# Mutations in a nanobody against a PX domain-containing protein

The target was a PX domain-containing protein from Euteleostomi.

Target sequence: MLRGDDRKQRLVSRPLGSSPDGTRDPVKIGIPRYVLRGQGKDEHYEFEVKITVLDETWTVFRRYSRFREMHKSLKLKYPELAALEFPPKKLFGNRDDRVVGERRSHLEKYLRSFFRLMLDSTASPLHAEKMGLQLSKHAICEFSPFFKKGVFDYSSHGTG

Starting nanobody, numbered sequentially along the chain: QVQLVESGGGLVQPGGSLRLSCVASGFTFSSGIIDDMGWFRQAPGKEREGLSLISFDSSGSTSYSDSVKGRFTISRDNAKNTVYLQMNSLKPEDTAVYYCVAYADSSRLEGDYWGQGTQVTVSS

This is the structural model for those sequences.
């Protein structure tokens, strides 16, 4: 095994939620930054969502209402998502860096809790024990178009 | 077409209470056309100030500005297509025109639809 033939190594599936130290999940997700989009009434922030599964990393940019729409839609299918606190729309300071930074942090925590729950739920198509090594970018993007590049992308001639 | 009509304003003494109503037409709260509704106010010579929001998703989440938290309560009645603002412990600083607002998309920084406003005056 250790003597230099990588073809003999097997990938080991690790069940999420049963990790002894709880320090690593098979899906890493974060929101490293945000950008202001649009003009006038169309002004809104988009959050850069960065997702890693195994060695594959990709990003999508999503406005707050897309997070809320995803939560609402998936909660109908997977009622256990009702236990997650979804960050409410905030008054004031949508343009204030402090308030927008708090929203980024809350949405990031939400997405991390979201995946922890969906990877651990036996009713979820992303259930880590059932998926094993088949947990992939494709599986995440099929689970929700929220994670798929090219969907909901912002355009200066239309809405994202 | 979405229309918002406020009512319930008037003259009240300091420490008093008022309940504002905003009757919506052109949509129902369950239709998905409007994501959030809420209340803003504008005092003479001041910028418009947001006060409270209520979400039309199943959570019914609410938010409040620090200036009114604990004194004002937003609520809704889906059957009457109406949003309310209960204002307690009113102060002279609460004197303003109060506007009902609706957001078609909860990501937007500005409201999409506004009522014409109702005057609230807090004076002895």
């Amino acid at each position: 095994m250790l003597r230099g033939d990588d073809r003999k190594q097997r990938l080991v599936s690790r069940p999420l939620g049963s990790s002894p130290d709880g320090t690593r999940d098979p899906v890493k997700i974060g929101i490293p930054r945000y950008v202001l989009r649009g003009q006038g009434k169309d002004e809104h922030y988009e959050f850069e969502v960065k997702i890693t599964v195994l060695d594959e990393t990709w990003t999508v940019f999503r406005r707050y209402s897309r997070f809320r729409e995803m939560h609402k839609s998936l909660k109908l299918k997977y009622p256990e998502l009702a236990a997650l606190e979804f960050p409410p729309k905030k008054l004031f300071g949508n343009r204030d860096d402090r308030v927008v930074g708090e929203r980024r942090s809350h949405l990031e925590k939400y997405l991390r809790s979201f995946f922890r729950l969906m990877l651990d739920s036996t009713a979820s198509p992303l259930h880590a024990e059932k998926m094993g090594l088949q947990l992939s970018k494709h599986a995440i993007c099929e689970f929700s178009p929220f994670f798929k590049k090219g969907v909901f992308d912002y355009s200066s001639h239309g809405t994202g | 077409q979405v229309q918002l009509v406020e009512s319930g304003g008037g003259l009240v003494q300091p420490g008093g209470s008022l309940r504002l109503s905003c009757v919506a037409s052109g949509f129902t709260f369950s239709s998905g056309i409007i994501d959030d509704m809420g209340w803003f106010r504008q005092a003479p010579g001041k910028e418009r100030e947001g006060l409270s929001l209520i979400s039309f998703d199943s959570s019914g989440s609410t938010s409040y500005s620090d200036s009114v938290k604990g004194r004002f309560t937003i609520s809704r009645d889906n059957a009457k297509n109406t949003v309310y603002l209960q204002m307690n412990s009113l102060k002279p600083e609460d004197t303003a025109v109060y506007y009902c607002v609706a957001y078609a998309d909860s990501s937007r920084l500005e409201g999409d639809y506004w009522g014409q406003g109702t005057q609230v005056t807090v004076s002895s």

All structures and binding effects here were computed rather than measured, and may be mistaken.

## Design 1: D35->K

Binder D35, in CDR1, hydrogen-bonded to target R68 through its backbone. Replacing it with lysine had a positive predicted effect.

K35 kept that bond, which needs no particular side chain, and binder L109 gained a contact with target F92. These contacts did not clearly explain the benefit of reversing the charge. This design became the parent sequence.

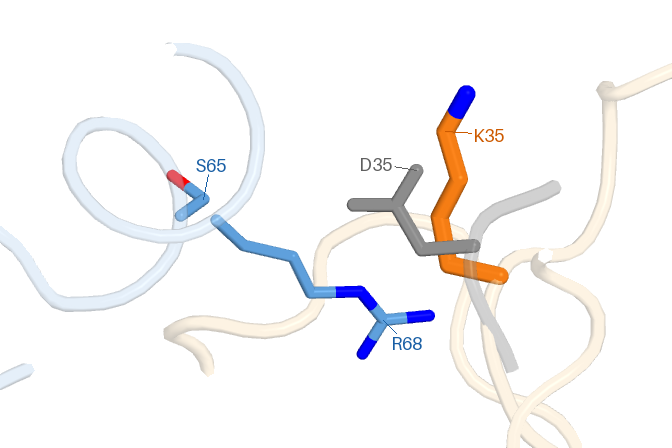
D35->K near target S65 and R68, with the old side chain gray, the new one orange and target residues blue. The close-ups each come from a single predicted structure, whose polar contacts are dashed; the text follows the consensus of the predictions, so the two can differ.

## Design 2: S106->A

In CDR3, S106 lay against target Y64 and R68, hydrogen-bonded to R68 and made a backbone bond to target K89. Alanine here was predicted to be roughly neutral, and the parent sequence kept serine.

A106 lost the R68 contacts but retained the backbone bond and rested against target Y64 and S65. The hydroxyl therefore seemed dispensable, at least while the residue stayed small.

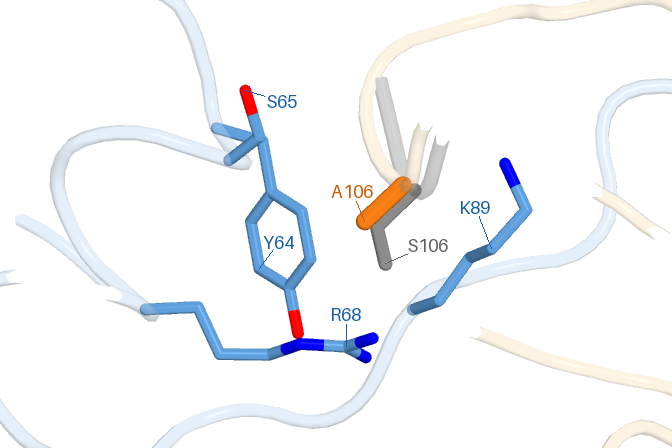
S106->A beside target Y64, S65, R68 and K89.

## Design 3: S55->Q, S106->D, L109->Y

S55 in CDR2 hydrogen-bonded to target R68, as did S106. L109 in CDR3 touched target E43, Y45 and F92 and shared a main-chain hydrogen bond with E43. The triple mutant was a much poorer predicted binder and was dropped.

It could not be placed reliably on the target. All three side chains had grown, so crowding was plausible, but no single mutation could be blamed.

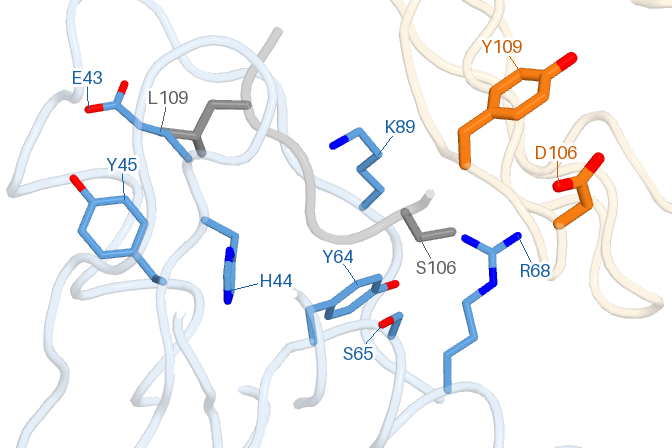
L109->Y and S106->D overlaid on the parent's pose, near target E43, Y45, Y64 and R68.

## Design 4: Y103->P

The CDR3 residue Y103 rested against target K89. Proline in its place was predicted to be strongly deleterious, so tyrosine stayed.

No dependable complex emerged. An aromatic ring can cover the hydrocarbon stem of a lysine; proline probably gave up that surface and may also have distorted the loop.

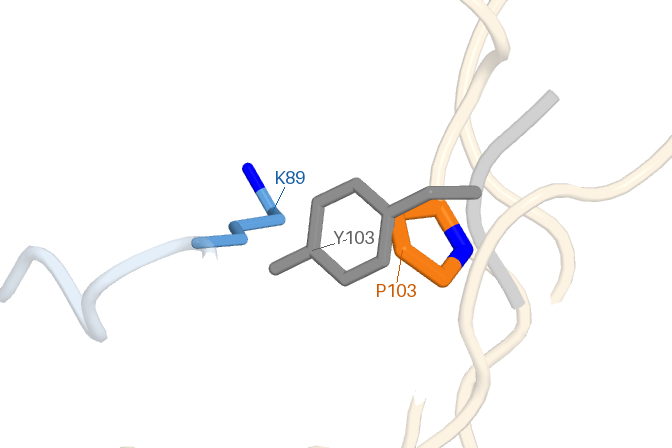
Y103->P superimposed on the parent's pose beside target K89.

## Design 5: R108->Y

R108 in CDR3 hydrogen-bonded to the backbone of target K41 and, through its own backbone, to target K89. It also sat near the like charge of target R63. With tyrosine, the modelled interface deteriorated sharply, and the mutation was discarded.

The binding geometry became uncertain. Any relief of repulsion was apparently outweighed, perhaps because a rigid ring fitted poorly where a flexible cation had been.

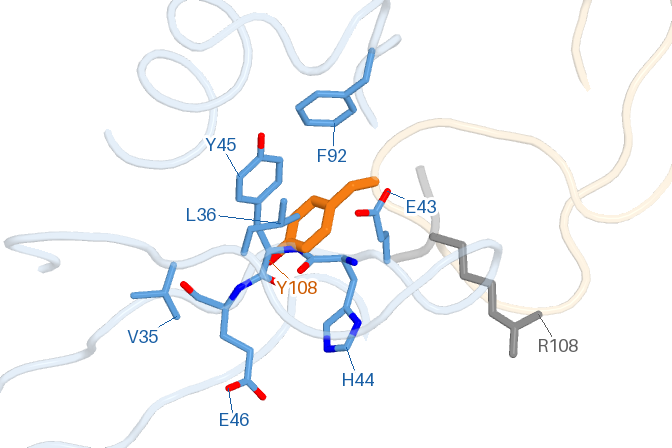
R108->Y laid onto the parent's pose, among target L36, E43, H44, Y45 and F92.

## Design 6: L109->G

This mutation removed the binder side chain that lay against target E43, Y45 and F92. The predicted effect was strongly negative, and leucine was retained.

The model found no convincing placement. Glycine could in principle still make the main-chain bond to E43, so lost hydrophobic packing and a floppier loop were the likelier causes.

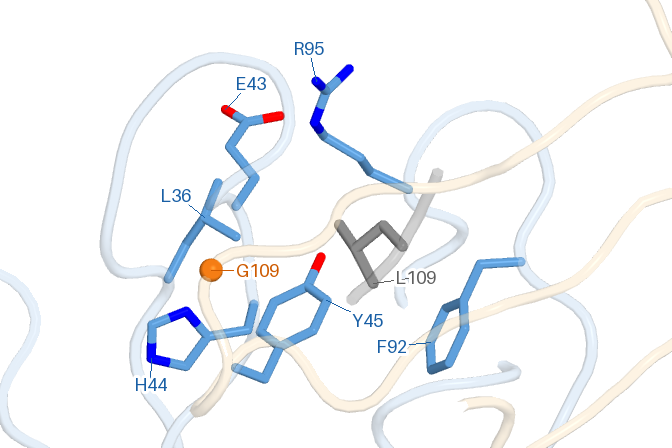
L109->G in the parent's pose, with target E43, Y45, F92 and R95.

## Design 7: D36->Y, D57->Y, S106->D

D36 in CDR1 and D57 in CDR2 both formed salt bridges with target R68, the hydrogen-bond partner of binder S106. D36 also touched target K89. Together, the mutations gave a far poorer predicted binder, which was set aside.

Its contacts could not be assigned with confidence. Removing both carboxylates probably left R68 poorly paired, and a new aspartate at 106 did not make up for it.

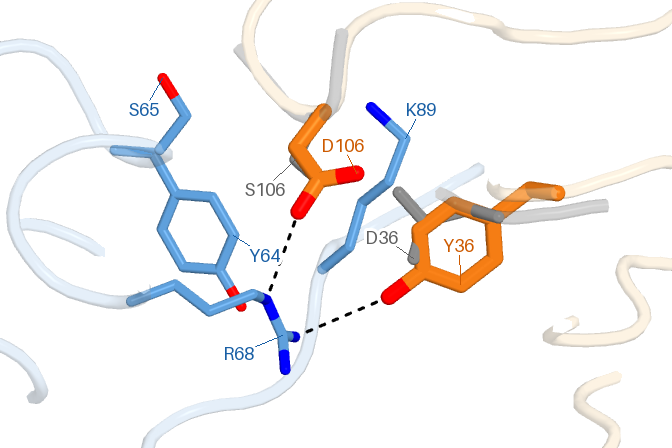
S106->D and D36->Y with target Y64, S65, R68 and K89.

## Design 8: F56->K, S106->G, S107->I

F56 in CDR2 only grazed target R68, while S106 contacted target Y64, R68 and K89. Its CDR3 neighbour S107 hydrogen-bonded to target R63 and S65 and to the backbone of Y64 and S65. The combination was predicted to be highly deleterious and was not kept.

No trustworthy pose resulted. Isoleucine put a branched, nonpolar group into a polar network, making it a reasonable suspect, although its effect was not isolated.

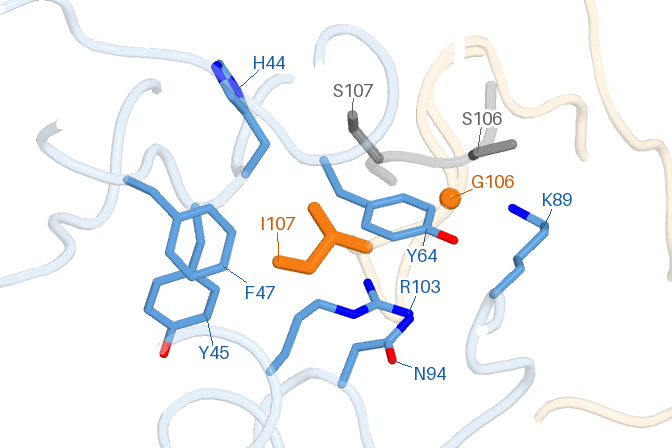
S107->I and S106->G near target H44, Y45, Y64 and K89.

## Design 9: L53->V, D105->E, L109->R

L53 in CDR2 leaned on target K89 and L91, D105 in CDR3 formed a salt bridge with target R63, and L109 met target E43, Y45 and F92. The modelled interface deteriorated severely, leaving the parent sequence unchanged.

With no reliable complex, the cause stayed open. Valine has less reach, glutamate could have misplaced the charge, and arginine brought a cation to a partly aromatic patch.

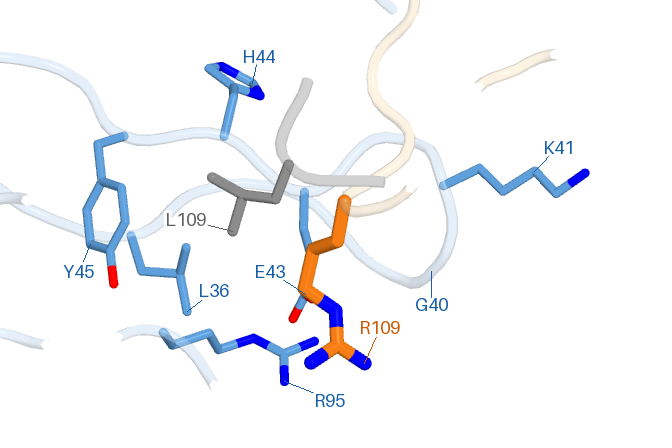
L109->R overlaid on the parent's pose, near target L36, E43, Y45 and R95.

## Design 10: D36->Y

Here binder D36, which paired with target R68 and touched K89, was mutated alone. The predicted effect was large and negative, so aspartate remained.

Again the nanobody had no well-defined position. This mutation alone could thus have accounted for design 7, without clearing the other two. Lost charge pairing, added bulk or both were probably responsible.

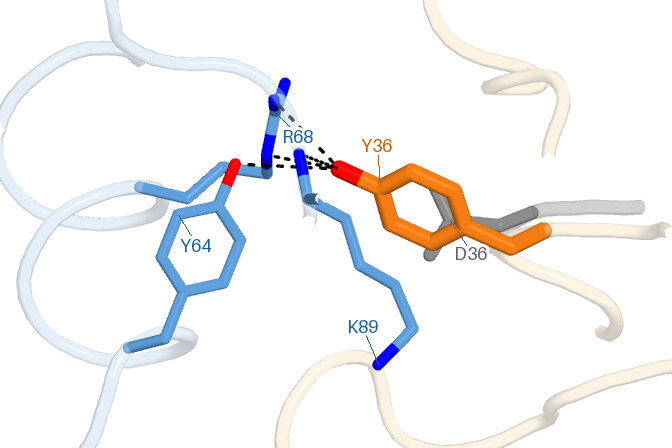
D36->Y beside target Y64, R68 and K89.

## Design 11: S58->V, Y103->L, S106->K

S58 in CDR2 had marginal contact with target K75, Y103 lay against target K89, and S106 sat by target Y64, R68 and K89. This design was a much poorer predicted binder and went no further.

The nanobody adopted a different pose, with L103 on target P79 and A82, K106 on target A83, and V58 lacking a consistent partner. A lysine between R68 and K89 may have made the original site unfavourable, though the lost Y103 ring could also have mattered.

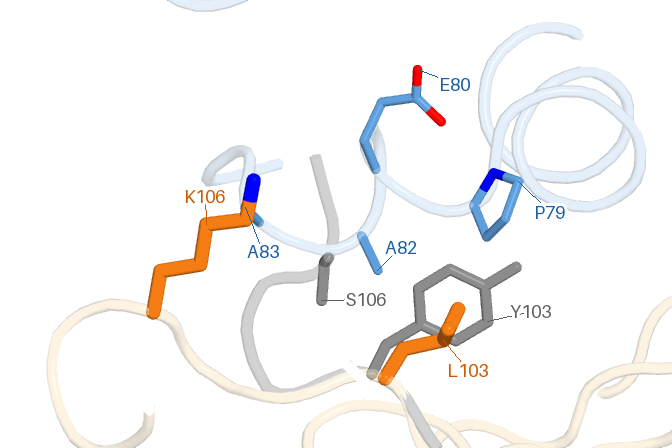
S106->K and Y103->L near target P79, E80, A82 and A83, with the parent superimposed on the variant's pose.

## Design 12: F56->L

Binder F56 made only glancing contact with target R68. With leucine there, the modelled interface improved, and this design became the parent sequence.

L56 had no persistent contact with the target, so direct interactions did not explain the gain. A smaller side chain may have helped CDR2 settle.

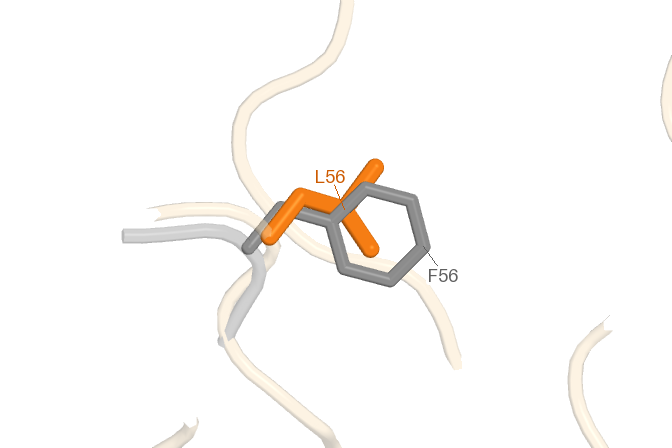
F56->L, with no target residue close enough to be drawn.

## Design 13: R108->K, L109->H, E110->W

In the updated parent sequence, R108 formed a salt bridge with target D42, sat near target R63 and kept its backbone bond to K89. L109 still lay on target E43, Y45 and F92, while E110, also in CDR3, brushed target K41. Changing all three was predicted to be very deleterious, and the design was rejected.

No clear binding mode emerged. Polar histidine may have been a poor substitute for leucine, or tryptophan too bulky, but the effects could not be separated.

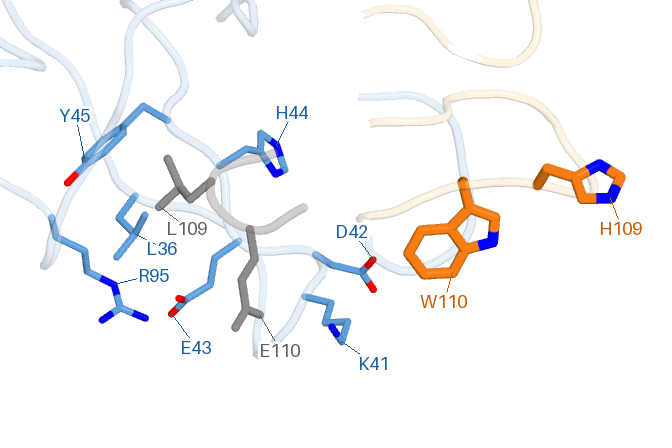
E110->W and L109->H laid onto the parent's pose, near target K41, D42, E43, Y45 and R95.

## Design 14: L53->P, S55->T, R108->K

Binder L53 contacted target K89 and L91, S55 hydrogen-bonded to target R68, and R108 paired with target D42 close to R63. The result was a better predicted binder, and all three mutations entered the parent sequence.

P53 and T55 preserved their predecessors' contacts, whereas K108 only skimmed target K41 to H44 and K89. Binder S63 gained contact with target P88, and Y103 with target L91. The hydrogen bonds from K35 to target R68 and from S107 to target R63 disappeared.

Closer packing around P88 to L91, or less repulsion from R63, may have outweighed the losses, but no one mutation could be credited. Tolerance of K108 here suggested that L109->H or E110->W had driven the outcome of design 13.

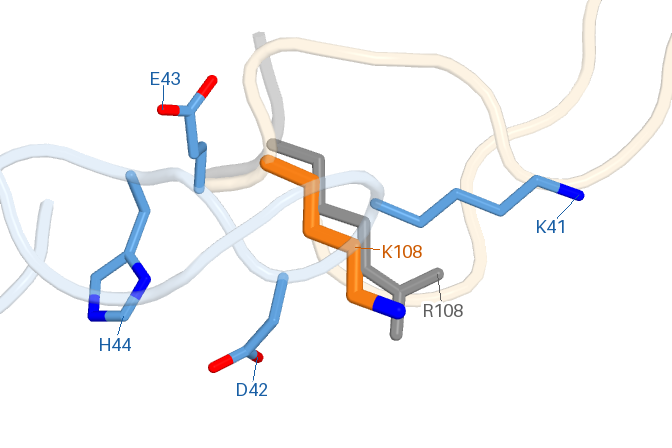
R108->K beside target K41, D42, E43 and H44.

## Design 15: Y103->W, S106->Q, L109->F

Y103 now lay against target K89 and L91, S106 against target Y64, and L109 against target E43, Y45, N94 and R95. Enlarging all three had a strongly negative predicted effect, so the parent sequence stood.

The complex was too uncertain to interpret. Even the changes that preserved aromatic or hydrophobic character may have overfilled the space around CDR3.

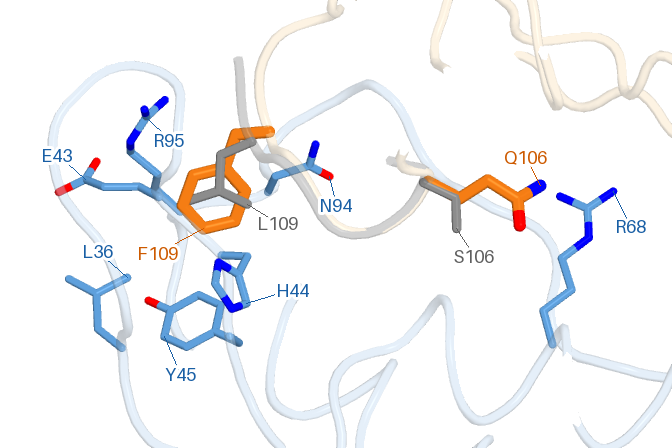
L109->F and S106->Q with target E43, Y45, R68, N94 and R95.

## What this target wants from a binder

Design 14 was the best overall and a far better predicted binder than the start. It carried D35->K, L53->P, S55->T, F56->L and R108->K.

Final sequence: QVQLVESGGGLVQPGGSLRLSCVASGFTFSSGIIKDMGWFRQAPGKEREGLSPITLDSSGSTSYSDSVKGRFTISRDNAKNTVYLQMNSLKPEDTAVYYCVAYADSSKLEGDYWGQGTQVTVSS

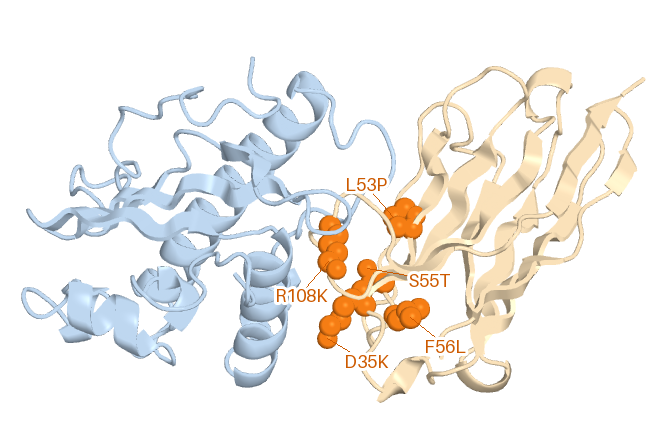
The final complex, with the target pale blue, the binder pale orange and the mutated side chains as orange spheres.

The predictions favoured acidic binder residues facing the target's basic ones: D36 with R68, D57 with K72, D105 with R63 and E110 with R95. Of these, only D36 was mutated alone. Small polar residues filled in between, with T55 bonding to target R68 and S107 to target Y64 and S65, while position 106 accepted serine or alanine.

For packing, the models favoured Y103 and P53 against target K89 and L91, and leucine at 109 beside target Y45, with its backbone bonded to E43. Position 108 accommodated arginine or lysine, and positions 35 and 56 offered gains without evident side-chain contacts.

The clearest things to avoid were tyrosine at 36 or 108, proline at 103 and glycine at 109. Every design that enlarged S106 or replaced L109 was also a much poorer predicted binder, although most of that evidence came from combined mutations.